A surface crowded with glutamates is hard to bind: each carboxylate that a binder covers gives up water and needs something in return. The site on the large ribosomal subunit protein uL29 is such a surface, mostly helical, with a few nonpolar side chains among the charges.

Target sequence: MTILHPSEIRDMTPAEREAELEELETELLNSKAVQAAGGAPEDPGRIKEIRRAIARIKTIQREEGDLE

Starting antibody Fv: VH: EVQLVESGGGLVQPGGSLRLSCAASGFSSSKSDVHWVRQAPGKGLEWVASIKLDGGDTSYADSVKGRFTISADTSKNTAYLQMNSLRAEDTAVYYCARTGIALSRSRAFAYWGQGTLVTVSS VL: DIQMTQSPSSLSASVGDRVTITCRASQSIDSELAWYQQKPGKAPKLLIYSASILRSGVPSRFSGSRSGTDFTLTISSLQPEDFATYYCQQTVSTPYTFGQGTKVEIK

The two are predicted to dock like this:
């Protein structure tokens, strides 16, 4: 299941989009650290959905002019 | 930045009423749930009430049902807790809390205000 | 209602110690469990959600795990800023019950 639909992201404020992006990037970084140490990923489907969500947020931030 | 600020706490006699406010800034008006959590002096956290900003559904702890009413004014980005028939055991710091947007798939309370003290004293 | 039984209620530890706090749910909550840290006079701070996912900005020495209805918060090497009270909370259904808390104190 998609964890963030584009319409949900467009409804966010710029502050919410930035907060969401920070959270997802941290989760992705922690998942990569577990893999590098030889641990099994908890949910590979979730990692894919996180990457998709990050990409969608960045695209919408650009479209909406959130970034300076 | 996203921020929650509670207000409206104070000293009130038993049987009295008080209305707490939770003003939100940096949040969109419609997507996360708002919660009230209280903490009596020296005690743990107790969930009190919730409102879903999408649809307006409310829930209450048994200890406050019939006495407390949670509501929201989305045009002001503010939630309220109307507290009636107050008792000494309602004395607590009252926090408002909200889920995050990624965290909205998780119901964890990602954002908290500073709290507002309600003292119910004879 | 889902009861959350947290143990221990308090502990004393030294900087550098490995600290383990447990929380047991009275029925299945899947992984819908959160851990919070609270310092005196401050609001709770979300550390971990979905049993094991670390909130952004939370140090990697914190971790969470699940075995059935038993949940564990671990601090791998206790730091001075980690002396606080910790709460678990189930987030499956109302009432969203908290554990009674674990106070972590300097030995």
């Amino acid at each position: 299941m998609t964890i963030l639909h584009p319409s949900e992201i467009r409804d966010m404020t710029p502050a919410e989009r930035e907060a969401e992006l920070e959270e997802l990037e941290t989760e992705l970084l922690n998942s990569k650290a577990v893999q590098a140490a030889g641990g099994a990923p908890e949910d590979p489907g979730r990692i894919k959905e996180i990457r998709r969500a990050i990409a969608r947020i960045k695209t919408i931030q650009r479209e909406e002019g959130d970034l300076e | 930045e996203v921020q929650l600020v509670e207000s409206g706490g104070g000293l009130v006699q038993p049987g009295g009423s008080l209305r707490l406010s939770c003003a939100a800034s940096g949040f969109s008006s419609s997507k996360s749930d708002v919660h009230w959590v209280r903490q009596a002096p020296g005690k743990g956290l107790e969930w009190v009430a919730s409102i879903k900003l999408d649809g307006g559904d409310t829930s209450y702890a048994d200890s406050v049902k019939g006495r407390f009413t949670i509501s929201a004014d989305t045009s002001k980005n503010t939630a309220y807790l109307q507290m009636n028939s107050l008792r000494a055991e309602d004395t607590a710091v009252y926090y408002c809390a909200r889920t995050g947007i990624a965290l909205s798939r998780s119901r964890a309370f990602a954002y908290w205000g500073q709290g507002t003290l309600v003292t119910v004293s004879s | 209602d889902i009861q959350m039984t947290q143990s221990p209620s308090s502990l004393s530890a030294s900087v550098g110690d490995r600290v383990t706090i447990t929380c047991r749910a009275s029925q299945s909550i899947d992984s819908e469990l959160a851990w919070y840290q609270q310092k005196p006079g401050k609001a709770p701070k979300l550390l971990i959600y979905s049993a094991s996912i670390l909130r952004s900005g939370v140090p990697s020495r914190f971790s969470g795990s699940r075995s059935g209805t038993d949940f564990t918060l671990t601090i791998s090497s206790l730091q001075p800023e980690d002396f606080a009270t910790y709460y678990c909370q189930q987030t499956v259904s109302t009432p969203y019950t908290f554990g009674q808390g674990t106070k972590v104190e300097i030995k």

Binder residues are marked HC (heavy chain) or LC (light chain), and unmarked residues belong to the target. Numbering is sequential along each chain. All structures and binding effects described here are computed, and none has been measured.

At the start, CDR-H1 meets Thr13 and Glu16, CDR-H3 reaches from Ile3 to Glu20, and CDR-L2 lies mainly along Glu22 to Glu27. This design is the current lead until a mutant improves on it.

## Mutant 1: HC 28

HC serine 28 to arginine replaces a residue that hydrogen-bonds to Glu16 through both side chain and backbone. With this replacement, the binder is predicted to grip the target better, and it becomes the current lead.

HC Arg28 keeps the backbone bond, rests against Thr13 and hydrogen-bonds to the backbone of Asp11 and Met12. Nearby, HC Phe27 and HC Ser29 gain contact with Glu16. These additions probably outweigh the proximity of positively charged Arg17.

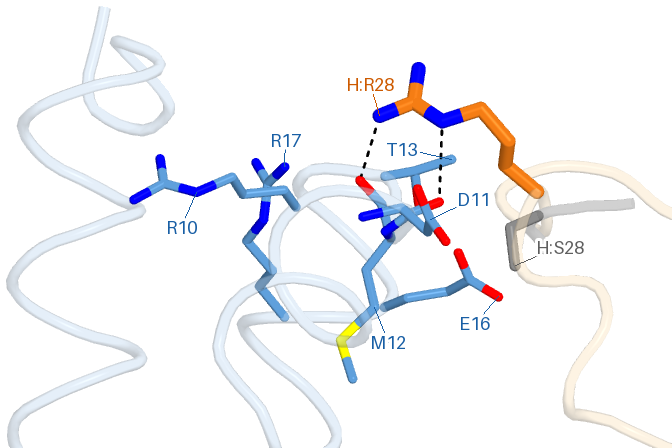
HC serine 28 (gray) to arginine (orange), with target residues including Asp11, Met12, Thr13 and Glu16 in blue. Only one of the repeated predictions is pictured each time, with dashes for its possible hydrogen bonds; the text follows the consensus of the predictions, so the two can differ.

## Mutant 2: HC 29

HC serine 29 to arginine alters the next position, which makes a backbone hydrogen bond to Glu16. If it is introduced, binding is expected to weaken, so the serine stays.

No reliable pose emerges to explain this. An acidic surface evidently does not guarantee a benefit from added positive charge.

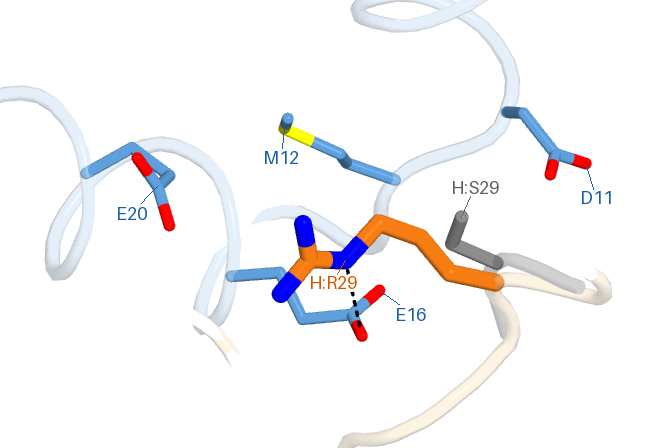
HC serine 29 to arginine, with Asp11, Met12, Glu16 and Glu20.

## Mutant 3: LC 55

This mutant takes LC arginine 55 to glycine, at a position that forms a salt bridge with Glu23. It is predicted to be much the weaker binder and is set aside.

Its pose is uncertain, but glycine cannot pair with a carboxylate as arginine does, and it may also loosen the loop.

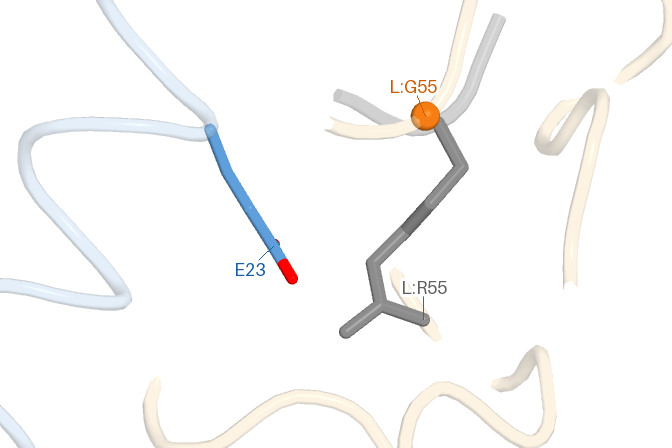
LC arginine 55 to glycine, with Glu23.

## Mutant 4: HC 104 and LC 53

HC serine 104 to glycine comes with LC isoleucine 53 to valine. The serine grazes Glu27 and Arg46, while the isoleucine lies against Glu27. With both replacements, the modelled grip is worse, and neither is kept.

The new contacts cannot be trusted. A more flexible CDR-H3 or reduced packing at Glu27 could be responsible.

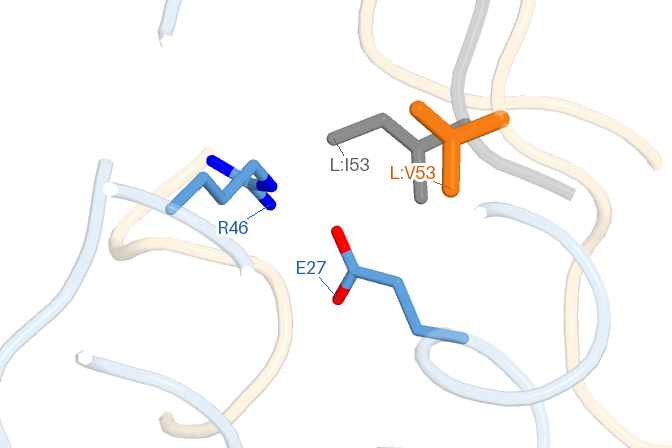
LC isoleucine 53 to valine, with Glu27 and Arg46.

## Mutant 5: HC 100 and 104

HC glycine 100 to methionine is paired with HC serine 104 to arginine. The glycine only brushes Glu20, as the serine does Glu27 and Arg46. If both are introduced, predicted binding improves, making this the current lead.

HC Met100 lies across Ala19, Glu20 and Glu23. HC Arg104 forms a salt bridge with Glu8 and a hydrogen bond to the Ile3 backbone. Elsewhere, HC Ser30 gains a backbone bond to Asp11, and LC Tyr49 bonds to Glu27. Both longer side chains plausibly help by reaching unused surface, but their shares cannot be separated.

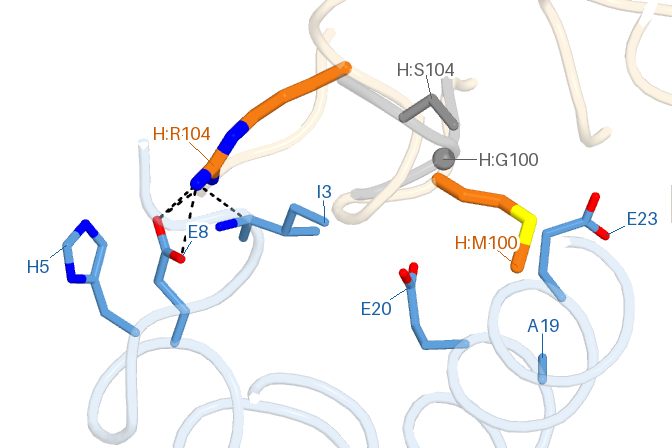
HC glycine 100 to methionine and HC serine 104 to arginine, with Ile3, Glu8, Ala19, Glu20 and Glu23, the old binder overlaid on the new pose.

## Mutant 6: HC 101

HC isoleucine 101 to leucine reshapes a residue that touches Leu4, Met12 and Glu20 and makes a backbone hydrogen bond to Glu20. The mutant is computed to be neither stronger nor weaker, and the current lead stands.

Leucine retains the Met12 contact and the backbone bond, which may be what matters most here.

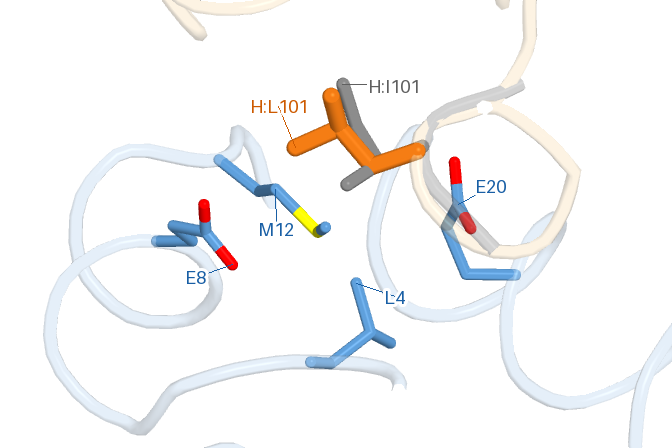
HC isoleucine 101 to leucine, with Leu4, Glu8, Met12 and Glu20.

## Mutant 7: HC 27

HC phenylalanine 27 to tryptophan enlarges a ring resting against Glu16. With tryptophan, the binder is predicted to grip worse, so phenylalanine stays.

The larger ring still meets Glu16, but the backbone bond from HC Ser30 to Asp11 disappears. It may disturb this version of the loop while adding nothing itself.

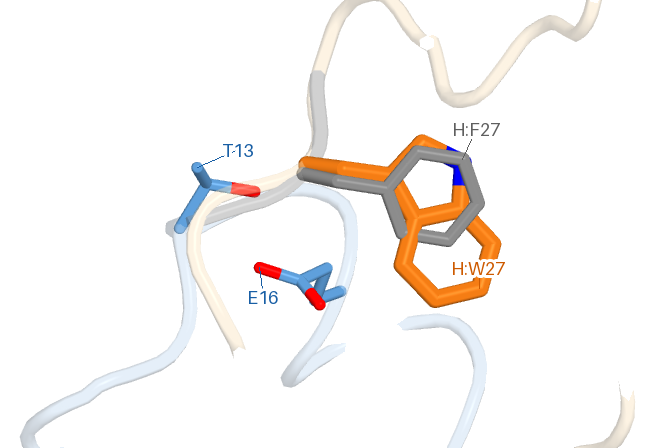
HC phenylalanine 27 to tryptophan, with Thr13 and Glu16.

## Mutant 8: HC 29 and 101

HC serine 29 to asparagine accompanies HC isoleucine 101 to leucine. The serine has a backbone bond to Glu16, and the isoleucine contacts Leu4, Met12 and Glu20. If both are introduced, binding is expected to improve, and both enter the current lead.

HC Asn29 adds a side-chain hydrogen bond to Glu16 and a backbone-to-backbone bond with Asp11, while HC Ser30 loses its Asp11 bond. HC Leu101 touches Leu4 and Met12, and HC Lys31 gains a salt bridge with Glu8. Since leucine alone changes little, asparagine is the likelier contributor, perhaps in cooperation with it.

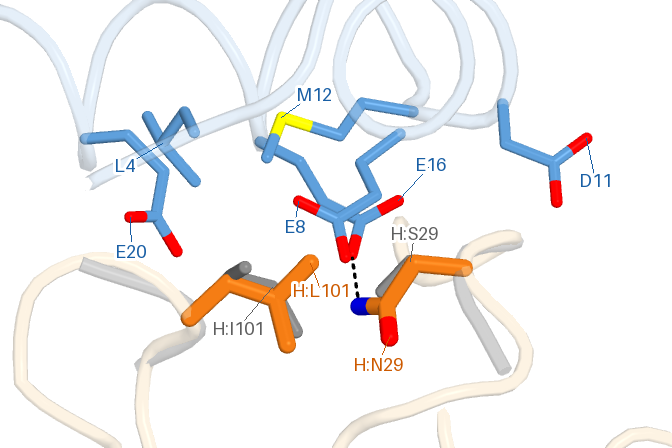
HC serine 29 to asparagine and HC isoleucine 101 to leucine, with Leu4, Glu8, Asp11, Met12, Glu16 and Glu20.

## Mutant 9: HC 111 and LC 54

This mutant combines HC tyrosine 111 to leucine with LC leucine 54 to glutamine. The tyrosine skims Ala19, and the original leucine skims Glu23 and Asn30. It is by far the weaker binder in prediction and is dropped.

HC Leu111 has no lasting contact, and LC Gln54 makes a backbone bond to Asn30. HC Arg28 and HC Asn29 both lose contacts, suggesting that one or both original residues support the interface indirectly.

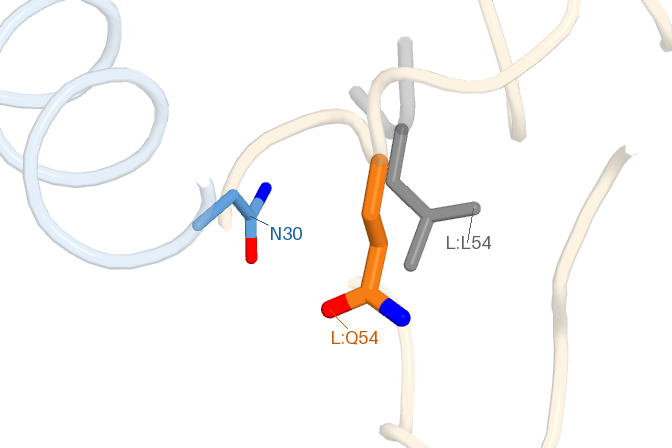
LC leucine 54 to glutamine, with Asn30.

## Mutant 10: HC 27

HC phenylalanine 27 to tryptophan again changes the ring on Glu16, now with HC Asn29 nearby. With it, the predicted grip is about the same, and the current lead stands.

Tryptophan keeps the Glu16 contact, while HC Asn29 loses its bond with Asp11. The cost of the larger ring seems to depend on the surrounding sequence.

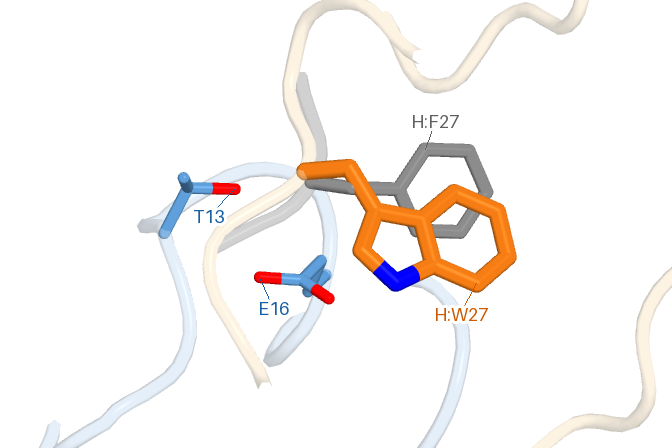
HC phenylalanine 27 to tryptophan, beside Thr13 and Glu16.

## Mutant 11: HC 101 and LC 55

HC leucine 101 to phenylalanine joins LC arginine 55 to aspartate. The leucine contacts Leu4, Met12 and Glu20, and the arginine pairs with Glu23. If both are introduced, computed binding weakens greatly, and neither is kept.

No dependable pose is available. Aspartate would probably repel Glu23, and mutant 3 also points to a need for arginine, but crowding by phenylalanine may contribute.

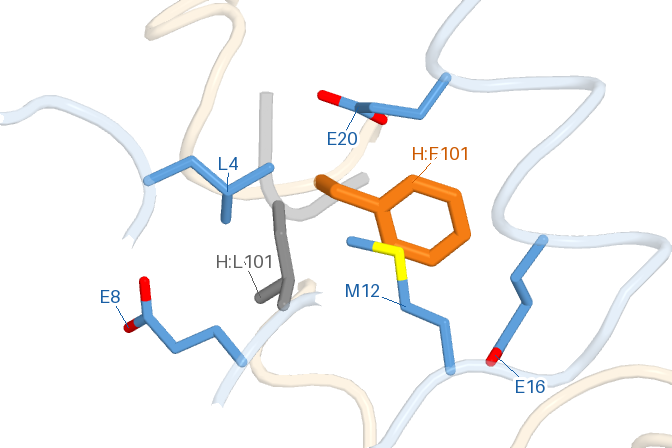
HC leucine 101 to phenylalanine, with Leu4, Met12, Glu16 and Glu20.

## Mutant 12: HC 103

HC leucine 103 to isoleucine moves the branch point of a side chain lying against Glu23. This mutant is predicted to be the stronger binder and becomes the current lead.

Isoleucine hardly reaches Glu23, while LC Tyr49 now settles against it and HC Leu101 leaves Leu4. The replacement may make room for the tyrosine, though the contacts do not clearly explain the gain.

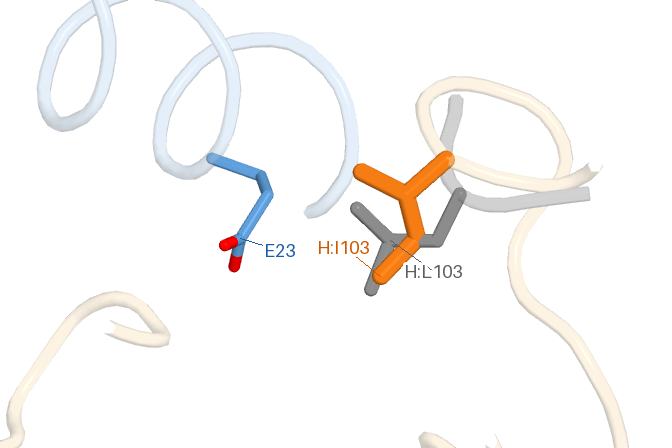
HC leucine 103 to isoleucine, with Glu23.

## Mutant 13: LC 92

LC valine 92 to serine changes a CDR-L3 residue with no persistent target contact. With serine, the modelled grip is about the same, and valine stays.

Serine finds no partner either, as befits a position outside the interface.

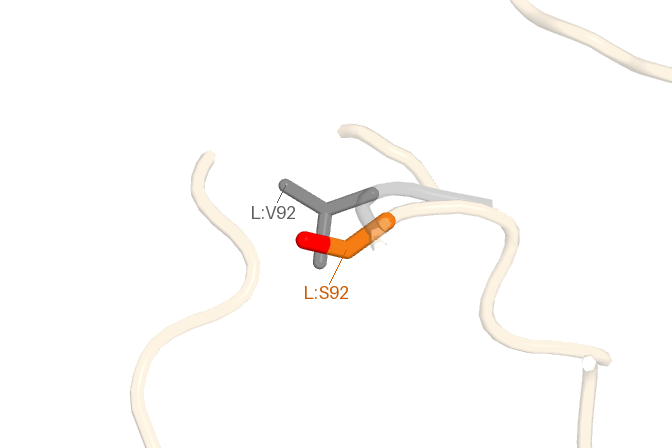
LC valine 92 to serine, with no target residue near enough to show.

## Mutant 14: HC 29

HC asparagine 29 to aspartate puts a charge on a residue bonded to Asp11 and Glu16. If it is introduced, binding is expected to stay about the same, and asparagine is retained.

Aspartate keeps only the backbone bond to Glu16 and sits near its like charge, while HC Leu101 regains Leu4. The extra bonds of asparagine therefore look dispensable, and the shape these side chains share may matter more.

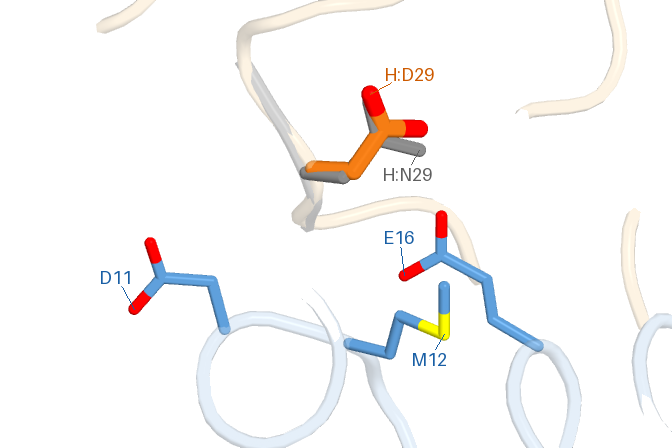
HC asparagine 29 to aspartate, with Asp11, Met12 and Glu16.

## Mutant 15: HC 27 and 33

HC phenylalanine 27 to tryptophan, at the Glu16 contact, comes with HC aspartate 33 to tryptophan, which has no regular target partner. The mutant is predicted to be neither stronger nor weaker and is not adopted.

HC Trp27 meets Glu16, and HC Trp33 remains unengaged. HC Arg28 loses its Asp11 bond as HC Leu101 regains Leu4, possibly an even trade.

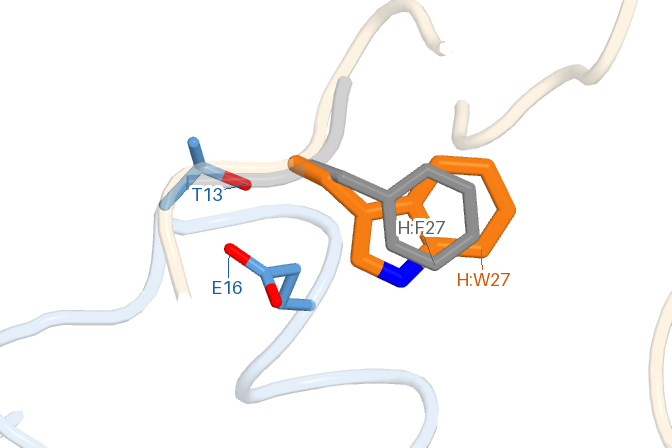
HC phenylalanine 27 to tryptophan, shown with Thr13 and Glu16.

## Mutant 16: HC 27 and LC 32

HC phenylalanine 27 to tryptophan is paired with LC glutamate 32 to leucine. The phenylalanine touches Glu16, while the glutamate has no stable target contact. With both, the computed grip is about the same, and neither is carried forward.

Tryptophan again rests on Glu16, and the new leucine does not engage the target. The removed charge is probably too remote to matter.

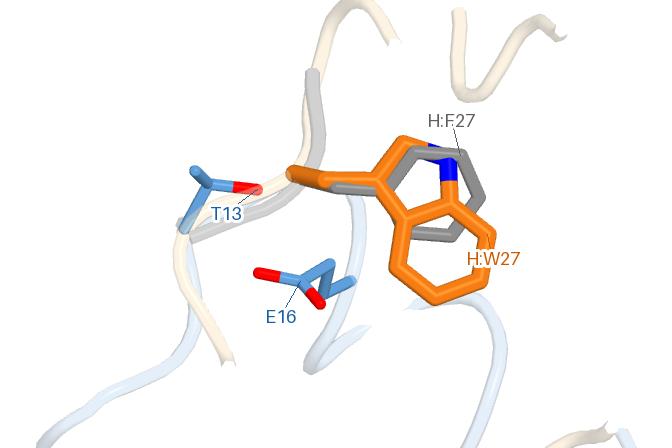
HC phenylalanine 27 to tryptophan, near Thr13 and Glu16.

## Mutant 17: LC 56

LC serine 56 to leucine replaces a residue that nestles against Glu22, Glu23 and Thr26, bonding to Glu23 through backbone and hydroxyl. If it is introduced, predicted binding weakens, so serine stays.

Leucine preserves the packing and backbone bond but has no hydroxyl to offer Glu23, a likely cause of the loss. LC Tyr49 also loses its packing against Glu23, as does HC Lys31 against Glu8.

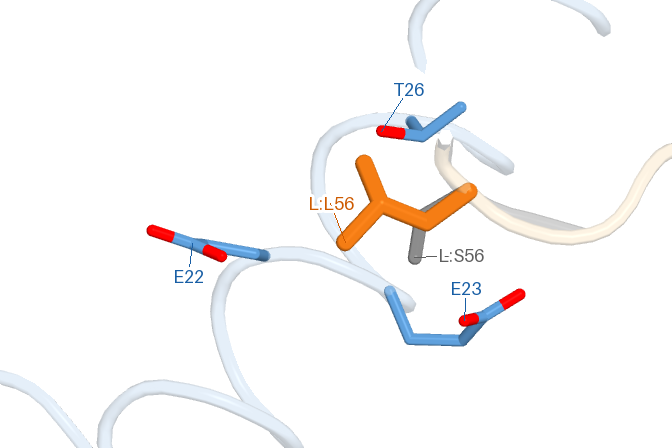
LC serine 56 to leucine, with Glu22, Glu23 and Thr26.

## Mutant 18: HC 28 and 100

This mutant combines HC arginine 28 to serine with HC methionine 100 to leucine. The arginine contacts Asp11, Met12, Thr13 and Glu16, and the methionine covers Ala19, Glu20 and Glu23. It is predicted to be a far weaker binder and is rejected.

HC Leu100 touches the same residues as methionine. HC Ser28 bonds to Asp11 and Glu16 but gives up the Met12 bond and arginine's packing, and HC Asn29 loses its side-chain bond to Glu16. Together with mutant 1, this suggests that losing arginine is costly, without excluding an effect of leucine.

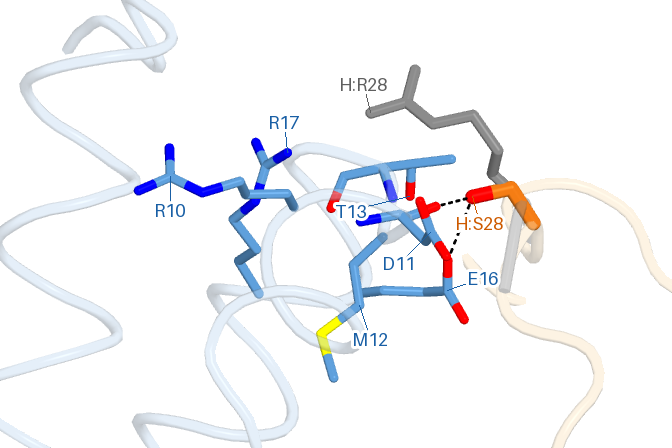
HC arginine 28 to serine, with Asp11, Met12, Thr13 and Glu16.

## The resulting design

Mutant 12 is the overall best and is predicted to bind far better than the start. It carries HC Arg28, HC Asn29, HC Met100, HC Leu101, HC Ile103 and HC Arg104, with the light chain unchanged.

Final sequence: VH: EVQLVESGGGLVQPGGSLRLSCAASGFRNSKSDVHWVRQAPGKGLEWVASIKLDGGDTSYADSVKGRFTISADTSKNTAYLQMNSLRAEDTAVYYCARTMLAIRRSRAFAYWGQGTLVTVSS VL: DIQMTQSPSSLSASVGDRVTITCRASQSIDSELAWYQQKPGKAPKLLIYSASILRSGVPSRFSGSRSGTDFTLTISSLQPEDFATYYCQQTVSTPYTFGQGTKVEIK

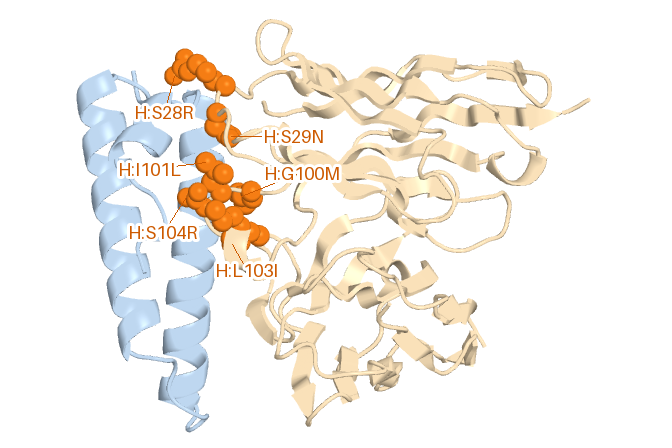
The final complex, with the target pale blue, the binder pale orange and side chains that differ from the start as orange spheres.

The predictions favor hydrogen-bond donors and positive charges placed where they have specific partners. In CDR-H1, that means arginine at HC 28 against the Asp11 and Met12 backbone, with asparagine or aspartate at HC 29. In CDR-H3, they favor methionine at HC 100 together with arginine at HC 104, which shares Glu8 with HC Lys31. Leucine or isoleucine suits HC 101 beside Met12, and isoleucine is preferred at HC 103. Around Glu23, they favor keeping LC Tyr49, the charge of LC Arg55 and the hydroxyl of LC Ser56.

They argue against removing LC Arg55, placing leucine at LC 56 or arginine at HC 29, and making the paired replacements at HC 111 and LC 54. Tryptophan at HC 27 and the replacements tried outside the contact surface bring no predicted gain.